# Tuning a nanobody against the ribonuclease P protein component

Our target is the ribonuclease P protein component from Actinomycetota.

Target sequence: MLAAPSRLRQSADFQQTVRQGVRAGRPHLVVHLLFRQVEEPARIGFTVGAQVGGSVTRHRVTRQLRALSQPLLRTLPAGTNVVVRALPNAATVGFQTLAAELPEALSSALRKAQR

Starting nanobody, numbered sequentially along the chain: EVQLVESGGGLVQPGGSLRLSCAASGFLIKDVVSIGWVRRAPGKGEELVARLWVAFDFTSYADSVKGRFTISADISKNTAYLQMNSLRVEDTAVYYCAKSSRSPSPRSLLFDYWGQGTLVTVSS

Structure prediction before any mutation:
Amino acid sequence: MLAAPSRLRQSADFQQTVRQGVRAGRPHLVVHLLFRQVEEPARIGFTVGAQVGGSVTRHRVTRQLRALSQPLLRTLPAGTNVVVRALPNAATVGFQTLAAELPEALSSALRKAQR
Amino acid sequence: EVQLVESGGGLVQPGGSLRLSCAASGFLIKDVVSIGWVRRAPGKGEELVARLWVAFDFTSYADSVKGRFTISADISKNTAYLQMNSLRVEDTAVYYCAKSSRSPSPRSLLFDYWGQGTLVTVSS
């Protein structure tokens, strides 16, 4: 479970990350990333919309992404805000597929944001 | 026991190249948050030269070395590297490999453990 300071839940910060951040996509998820150059812990928010499936399915996908993000959150550079968006087909794959895609998307987004 | 052992330093002419190695033991490089190279020239403070966030293959460099130096890691050999090209006299320093298990800012000098260093001398 992500600690409250690590969650990107405020509407303004969430929207800023999506609108102003860089994006990097993988087949089942998209990462939006904004590097703020501050000495604050990294924060991660999630978007799992109705296009992914019904309530049970969306809950499962959200739980999977949250669990995958916990160890990655501790390794992200300070000042990094991230929104992970599940694509409609995210529920059709297993945990290991998402586990491979998320770090790769974050790596790509970080390289783009550093520019 | 945690160890970082640097090697590959030496005397090189300006414009030359060196590759520093940092062999890790007592832990796996794949499990650390970041590896950094820090240099200390006589009479100067510590300068973070390069940092690699291992999980993301994300790197950061000091402006003074950007474009000339490359940090990397070989997980199978449990070794990090600093490729130094187009060396200049002002690159002369003791170079330290260091690791961190915390999520630092790119410019942070907070490291859990430092190696003993390897001397690089750039002189004509």
């Amino acid at each position: 479970m992500l600690a409250a300071p690590s969650r990107l839940r405020q509407s303004a910060d969430f929207q800023q990350t999506v609108r102003q951040g860089v994006r990097a996509g993988r087949p089942h998820l998209v990462v939006h990333l904004l590097f703020r150059q501050v000495e604050e812990p990294a924060r991660i928010g999630f978007t799992v919309g109705a296009q992914v499936g019904g309530s049970v399915t969306r809950h499962r996908v959200t739980r999977q992404l949250r669990a995958l993000s916990q160890p990655l959150l501790r390794t992200l550079p300070a000042g990094t805000n991230v929104v992970v968006r599940a694509l409609p087909n995210a529920a059709t794959v297993g945990f290991q597929t998402l586990a491979a895609e998320l770090p790769e998307a974050l790596s790509s987004a970080l390289r783009k944001a550093q520019r | 026991e945690v160890q970082l052992v640097e090697s590959g330093g030496g005397l090189v002419q300006p414009g030359g190249s060196l590759r520093l190695s940092c062999a890790a033991s007592g832990f796996l490089i794949k499990d650390v948050v970041s590896i950094g190279w820090v240099r200390r020239a006589p009479g100067k403070g510590e300068e973070l030269v390069a940092r690699l966030w291992v999980a993301f293959d994300f790197t950061s460099y000091a402006d003074s070395v950007k474009g000339r130096f490359t940090i990397s890691a070989d997980i199978s050999k449990n070794t990090a590297y600093l490729q130094m090209n187009s060396l200049r006299v002002e690159d002369t320093a003791v170079y330290y490999c260091a690791k961190s298990s915390r999520s630092p800012s790119p410019r942070s000098l907070l490291f859990d453990y430092w190696g003993q260093g390897t001397l690089v001398t750039v002189s004509s």

Every structure and binding outcome here comes from prediction rather than measurement.

## p.Trp53Arg

When we model p.Trp53Arg, the complex is destabilized. Trp53, in the binder's CDR2, rests against target Pro77, while the arginine design finds no reliable pose. Aromatic rings stack well on proline, and a flexible, charged chain is probably a poor substitute. The starting nanobody remains the baseline, our best design so far.

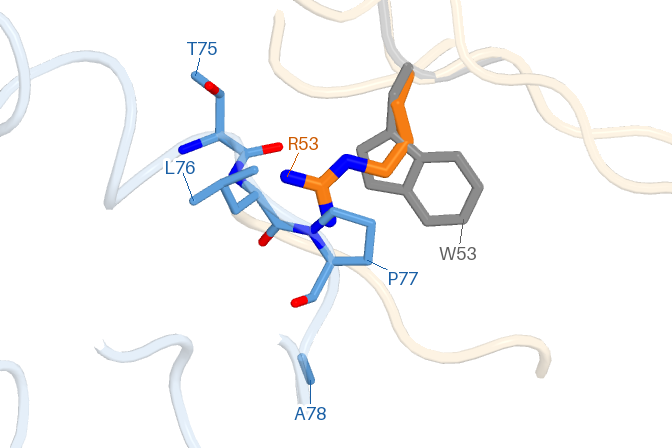
Here p.Trp53Arg is overlaid on the baseline pose, with the old side chain gray, the new one orange and target Thr75, Leu76, Pro77 and Ala78 blue. In every panel, a dashed line is a polar contact in that particular model; the text counts only contacts that most of the models share.

## p.Leu110Asp

Our calculations indicate that p.Leu110Asp disfavors complex formation. The binder's Leu110, in CDR3, has no consistent contact with the target, yet with aspartate the docking becomes uncertain. The contacts don't explain this, and we keep the baseline.

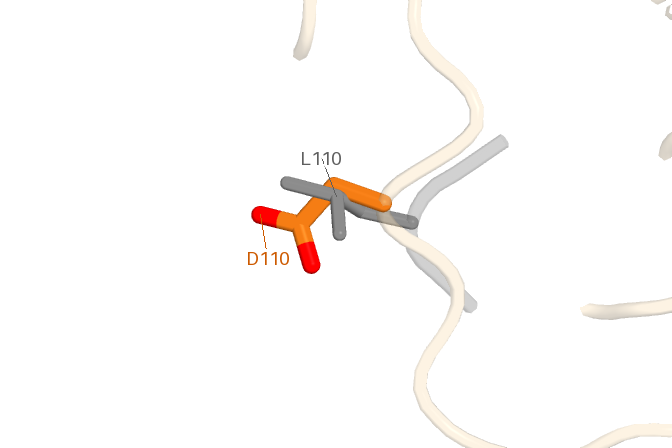
This is p.Leu110Asp, with no target residue close enough to draw.

## p.Val33Ala/p.Asp57Tyr/p.Phe58Met/p.Pro106Leu

With p.Val33Ala/p.Asp57Tyr/p.Phe58Met/p.Pro106Leu, the design is predicted to rank below the baseline. Beforehand, binder Val33 meets target Thr75, Asp57 grazes target Arg111, Phe58 covers target Pro77, Leu110 and Gln114, and Pro106 touches target Phe35. Afterward, no convincing complex emerges. Losing the aromatic ring may matter, but we can't separate the four substitutions, and we keep none.

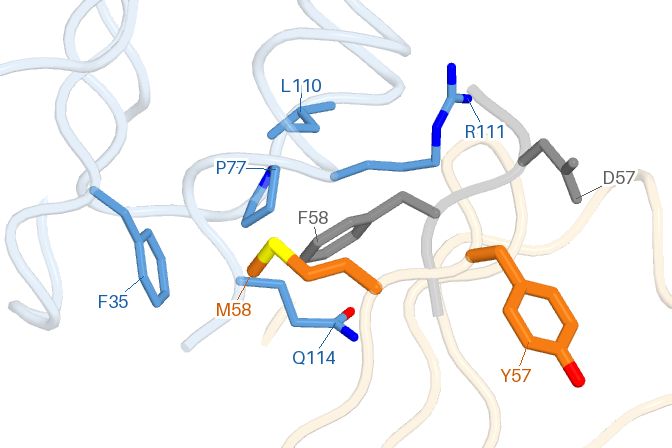
We see p.Phe58Met/p.Asp57Tyr with target Phe35, Pro77, Leu110, Arg111 and Gln114.

## p.Ala55Val/p.Phe56Leu

Owing to p.Ala55Val/p.Phe56Leu, the modeled complex strengthens. In CDR2, Ala55 only brushes target Thr75 and Ser107, whereas valine settles against Thr75. Binder Phe56 lies against target Thr75, Leu76, Leu106, Ser107 and Leu110. Leucine occupies the same patch, also reaches target Pro103, and hydrogen-bonds through its backbone to Ser107.

Elsewhere, binder Val33 lets go of target Thr75, and binder Pro106 of target Phe35. A better fit against the target's helices plausibly outweighs those losses, though neither substitution can claim the credit alone. Both enter the baseline.

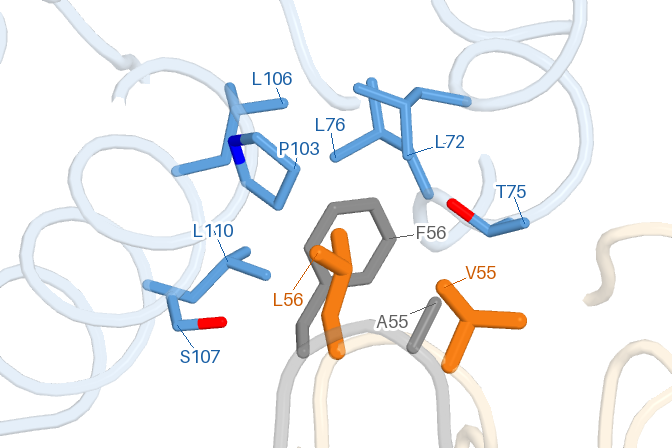
Here p.Ala55Val/p.Phe56Leu appears among target Leu72, Thr75, Leu76, Pro103, Leu106, Ser107 and Leu110.

## p.Val55Ile/p.Ser103Gly

Against the new baseline, p.Val55Ile/p.Ser103Gly loses on predicted binding. Isoleucine touches target Thr75 as valine does. In CDR3, Ser103's hydrogen bond to the backbone of target Leu76 gives way to glycine's backbone bonds with target Arg74 and Ala78. Meanwhile, binder Leu56 loses target Pro103 and Leu106, and binder Phe58 loses target Phe35. The new bonds apparently don't repay the lost packing, so we drop this pair.

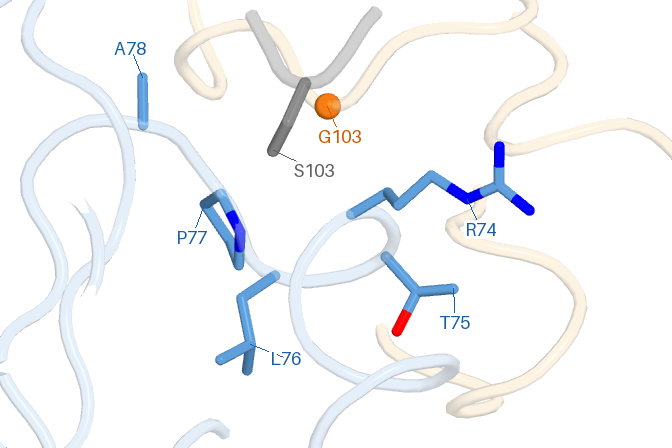
This view shows p.Ser103Gly beside the target stretch from Arg74 to Ala78.

## p.Trp53Gln

Once we introduce p.Trp53Gln, binding is expected to fall far below the baseline. The tryptophan that covers target Pro77 is gone, and the nanobody can't be placed with confidence. Glutamine is neutral, so arginine's charge is unlikely to be the whole story here; both lack a broad ring. Tryptophan stays.

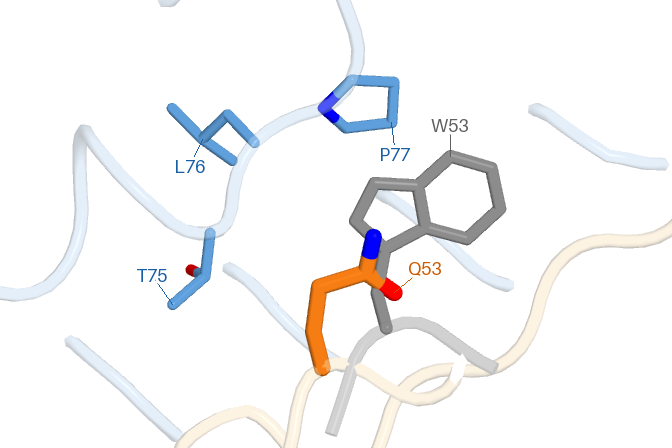
We see p.Trp53Gln with target Thr75, Leu76 and Pro77.

## p.Val55Ala/p.Leu56Ile/p.Ser103Phe/p.Pro104Leu

When p.Val55Ala/p.Leu56Ile/p.Ser103Phe/p.Pro104Leu is modeled, the complex is severely destabilized. In the baseline, Val55 meets target Thr75, Leu56 fills the target's leucine-rich patch, and Ser103 and Pro104 bond to the target backbone at Leu76 and Ala78, respectively. This design has no dependable pose. Reshaped CDR2 packing and the missing serine hydroxyl could both contribute, and nothing carries forward.

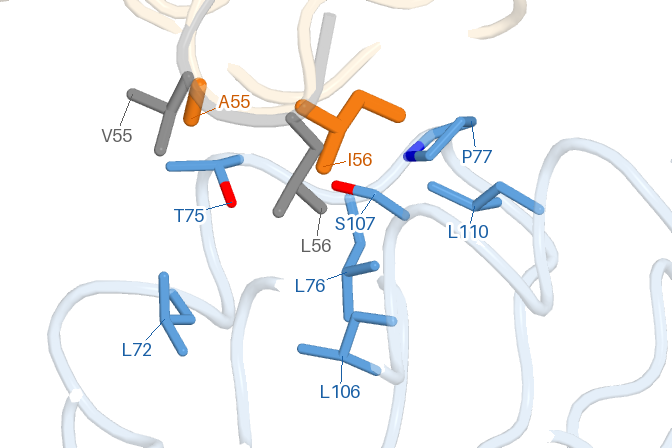
Overlaid on the baseline pose, p.Val55Ala/p.Leu56Ile appears with target residues including Thr75, Leu76, Leu106 and Leu110.

## p.Ser103Thr

Our calculations indicate that p.Ser103Thr works against complex formation. Serine hydrogen-bonds to the backbone of target Leu76, and although threonine also offers a hydroxyl, the binding geometry becomes unclear. Its extra methyl group may crowd a close approach to that backbone. We retain serine.

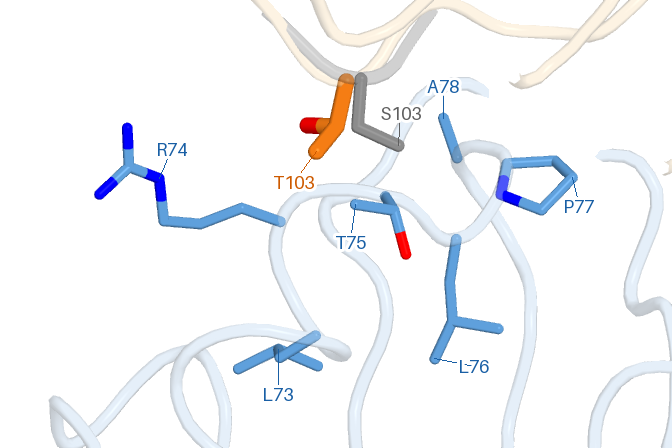
Here p.Ser103Thr is shown with the target stretch from Leu73 to Ala78.

## p.Trp53Leu

With p.Trp53Leu, the design is predicted to rank far below the baseline. We give up tryptophan's contact with target Pro77 and get no credible docking in return. Leucine is hydrophobic, so greasiness alone seems insufficient; the size and flat face of the ring probably count. The baseline holds.

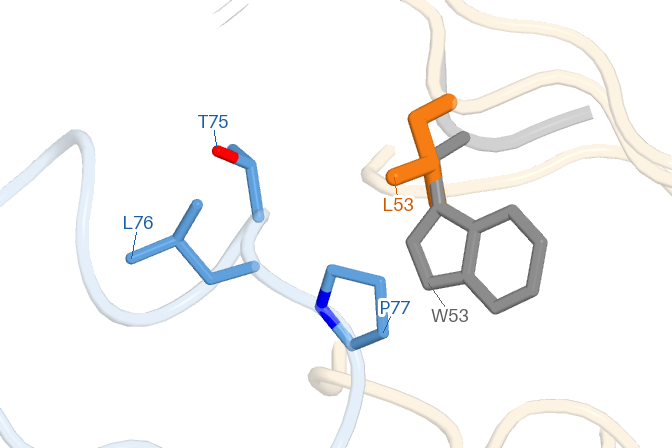
This is p.Trp53Leu alongside target Thr75, Leu76 and Pro77.

## p.Phe58Ile

Owing to p.Phe58Ile, the computed complex weakens sharply. In CDR2, Phe58 bridges target Phe35, Pro77, Leu110 and Gln114, linking a strand, a loop and a helix. With isoleucine, the pose is unresolved. A shorter, branched side chain presumably can't span that surface, so we keep phenylalanine.

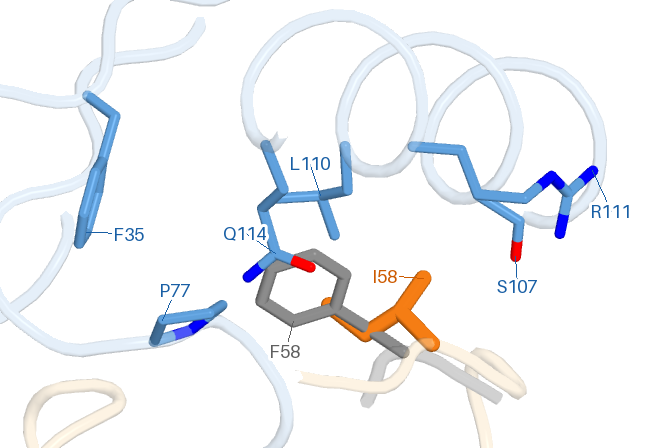
We see p.Phe58Ile among target Phe35, Pro77, Ser107, Leu110, Arg111 and Gln114.

## p.Val33Gly/p.Trp53Thr/p.Pro104Glu/p.Ser105Arg

Against the baseline, p.Val33Gly/p.Trp53Thr/p.Pro104Glu/p.Ser105Arg loses heavily on predicted binding. Binder Val33 and Trp53 ordinarily touch target Arg74 and Pro77, while binder Pro104 and Ser105 hydrogen-bond to target Ala78 and Glu39. Arginine might seem a natural partner for that glutamate, but there is no trustworthy pose to check. Losing tryptophan is a reasonable suspect, though it isn't isolated here. We discard the set.

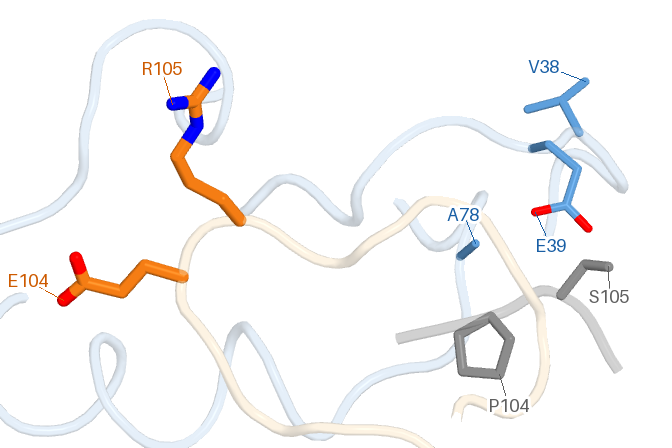
Laid onto the baseline pose, p.Pro104Glu/p.Ser105Arg appears with target Val38, Glu39 and Ala78.

## p.Ser105Glu

Once we make p.Ser105Glu, binding is expected to drop steeply from the baseline. Ser105, in CDR3, hydrogen-bonds to target Glu39, whereas the glutamate design has no settled position. Replacing a hydrogen-bond donor with a negative charge beside another negative charge probably causes repulsion. Serine remains.

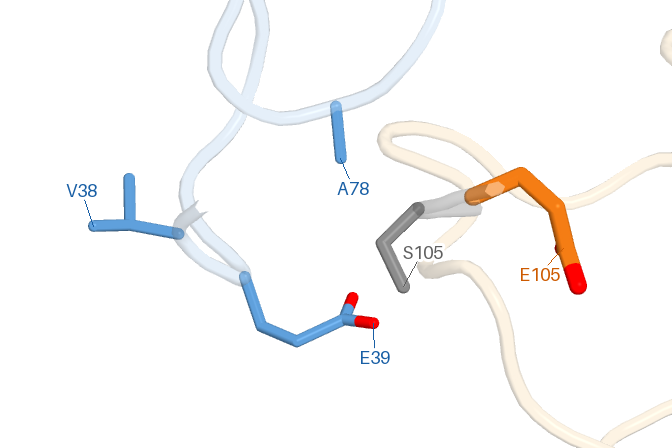
Here p.Ser105Glu is superimposed on the baseline pose near target Val38, Glu39 and Ala78.

## p.Pro104Arg

When we model p.Pro104Arg, the complex is stabilized. Arginine preserves proline's backbone-to-backbone hydrogen bond with target Ala78, and neighboring binder Ser103 gains a bond to the Ala78 backbone. The arginine side chain picks up no contact of its own, so the benefit may come from a small adjustment of CDR3. This becomes the baseline.

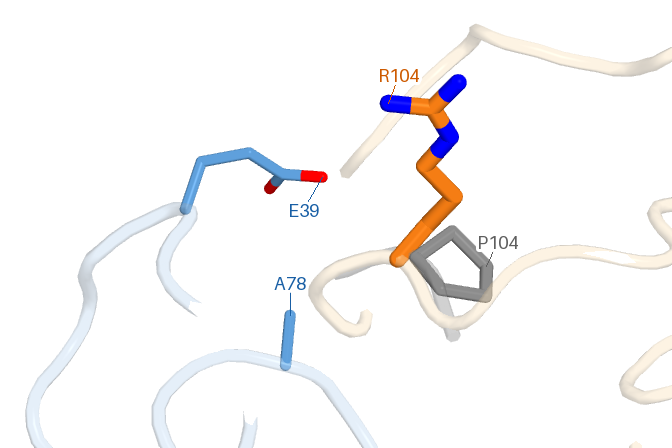
This view shows p.Pro104Arg with target Glu39 and Ala78.

## p.Val33Ile/p.Leu56Asn/p.Ser103Gly/p.Pro106Ser

Our calculations indicate that p.Val33Ile/p.Leu56Asn/p.Ser103Gly/p.Pro106Ser strongly disfavors complex formation. In the baseline, Val33 skims target Arg74, Leu56 nestles among target Leu76, Pro103, Leu106 and Leu110, Ser103 bonds to target Leu76 and Ala78, and Pro106 touches target Pro77. No reliable arrangement survives the change. Burying polar asparagine in a hydrophobic patch is plausibly costly, though the other substitutions may share the blame. We adopt none.

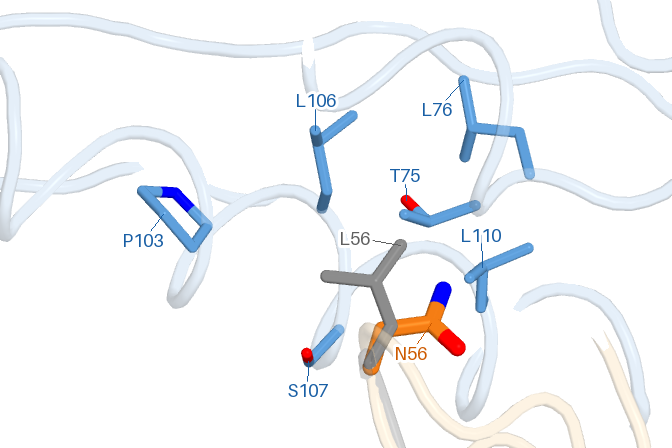
Overlaid on the baseline pose, p.Leu56Asn appears among target Thr75, Leu76, Pro103, Leu106, Ser107 and Leu110.

## p.Pro106Val

With p.Pro106Val, the design is predicted to rank above the baseline. Proline at this CDR3 position touches target Pro77; valine holds that contact and adds target Phe35. Its branched, nonpolar side chain seems to extend the hydrophobic cluster that binder Phe58 forms with the same residues. Valine joins the baseline.

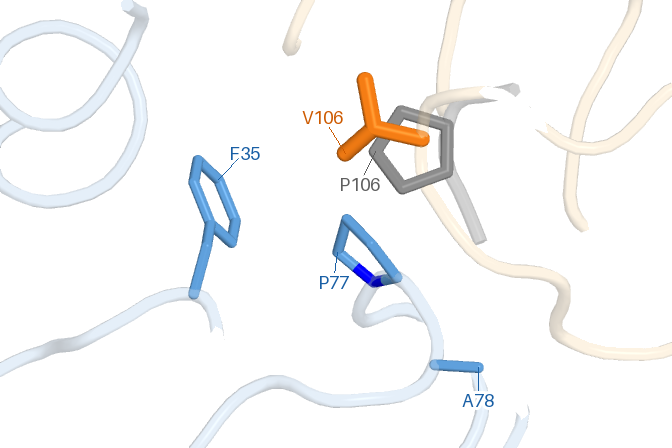
We see p.Pro106Val with target Phe35, Pro77 and Ala78.

## p.Val32Ile/p.Arg104Pro/p.Arg107Gly/p.Leu110Tyr

Owing to p.Val32Ile/p.Arg104Pro/p.Arg107Gly/p.Leu110Tyr, the modeled complex strengthens. Binder position 32 in CDR1 and positions 107 and 110 in CDR3 make no lasting target contact before or after. Position 104 returns to proline and keeps its backbone bond with target Ala78. Binder Ser105 now leans on that alanine, while binder Ser103 loses its bond to it.

These contacts don't readily explain the gain, and we can't conclude that proline itself beats arginine. All four substitutions carry forward.

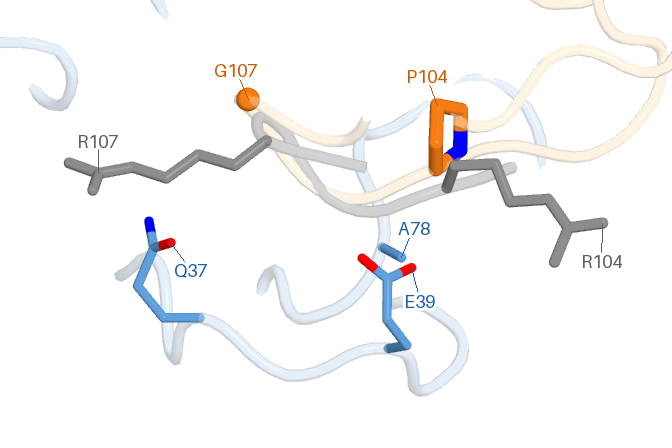
Here p.Arg104Pro/p.Arg107Gly appears with target Gln37, Glu39 and Ala78.

## p.Phe58Asn/p.Ser103Val

Against this baseline, p.Phe58Asn/p.Ser103Val loses by a wide margin on predicted binding. Asparagine removes the ring spanning target Phe35, Pro77, Leu110 and Gln114, and valine removes the hydroxyl that bonds to target Leu76. The nanobody no longer docks convincingly. Either loss could be responsible, and the baseline stands.

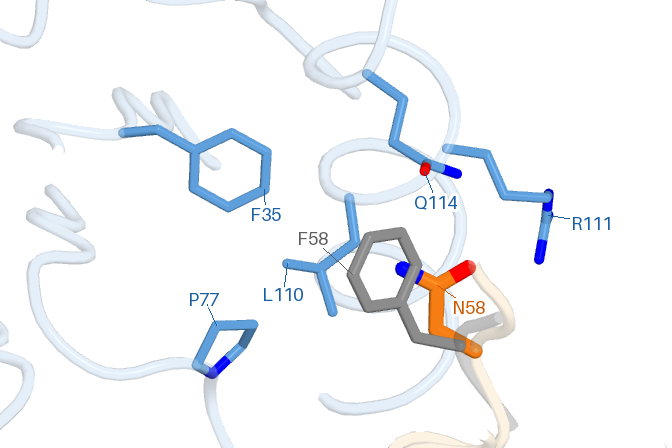
Laid onto the baseline pose, p.Phe58Asn appears with target Phe35, Pro77, Leu110, Arg111 and Gln114.

## What this target wants from a binder

Our best design carries p.Val32Ile/p.Ala55Val/p.Phe56Leu/p.Pro106Val/p.Arg107Gly/p.Leu110Tyr. It is predicted to bind far better than the starting nanobody, with a confidently modeled interface.

Final sequence: EVQLVESGGGLVQPGGSLRLSCAASGFLIKDIVSIGWVRRAPGKGEELVARLWVVLDFTSYADSVKGRFTISADISKNTAYLQMNSLRVEDTAVYYCAKSSRSPSVGSLYFDYWGQGTLVTVSS

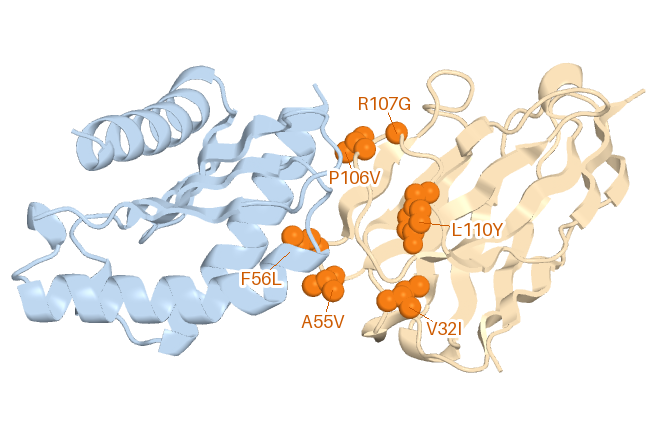
The whole final complex shows the target in pale blue and the binder in pale orange, with side chains that differ from the start as orange spheres.

In CDR2, the predictions favor a closely fitted hydrophobic face. That means aromatic Trp53 on target Pro77, and aromatic Phe58 across target Phe35, Pro77, Leu110 and Gln114. It also means an aliphatic pair, with Val55 on target Thr75 and Leu56 among target Leu76, Pro103, Leu106 and Leu110. The backbones of binder Leu56 and Thr59 add hydrogen bonds to target Ser107 and Gln114.

In CDR3, they favor small hydrogen-bond donors: Ser103 for the backbone of target Leu76, and Ser105 for target Glu39. Binder position 104 meets target Ala78 through its backbone and accommodates proline or arginine, while nonpolar Val106 covers target Phe35 and Pro77.

The predictions argue against giving up the binder's rings at 53 and 58, branching at 103, and acidic residues at 105 or 110. A polar residue at 56 also looks risky, although we see it only in combination. And binder position 110 reminds us that a residue can affect predicted binding without steadily touching the target.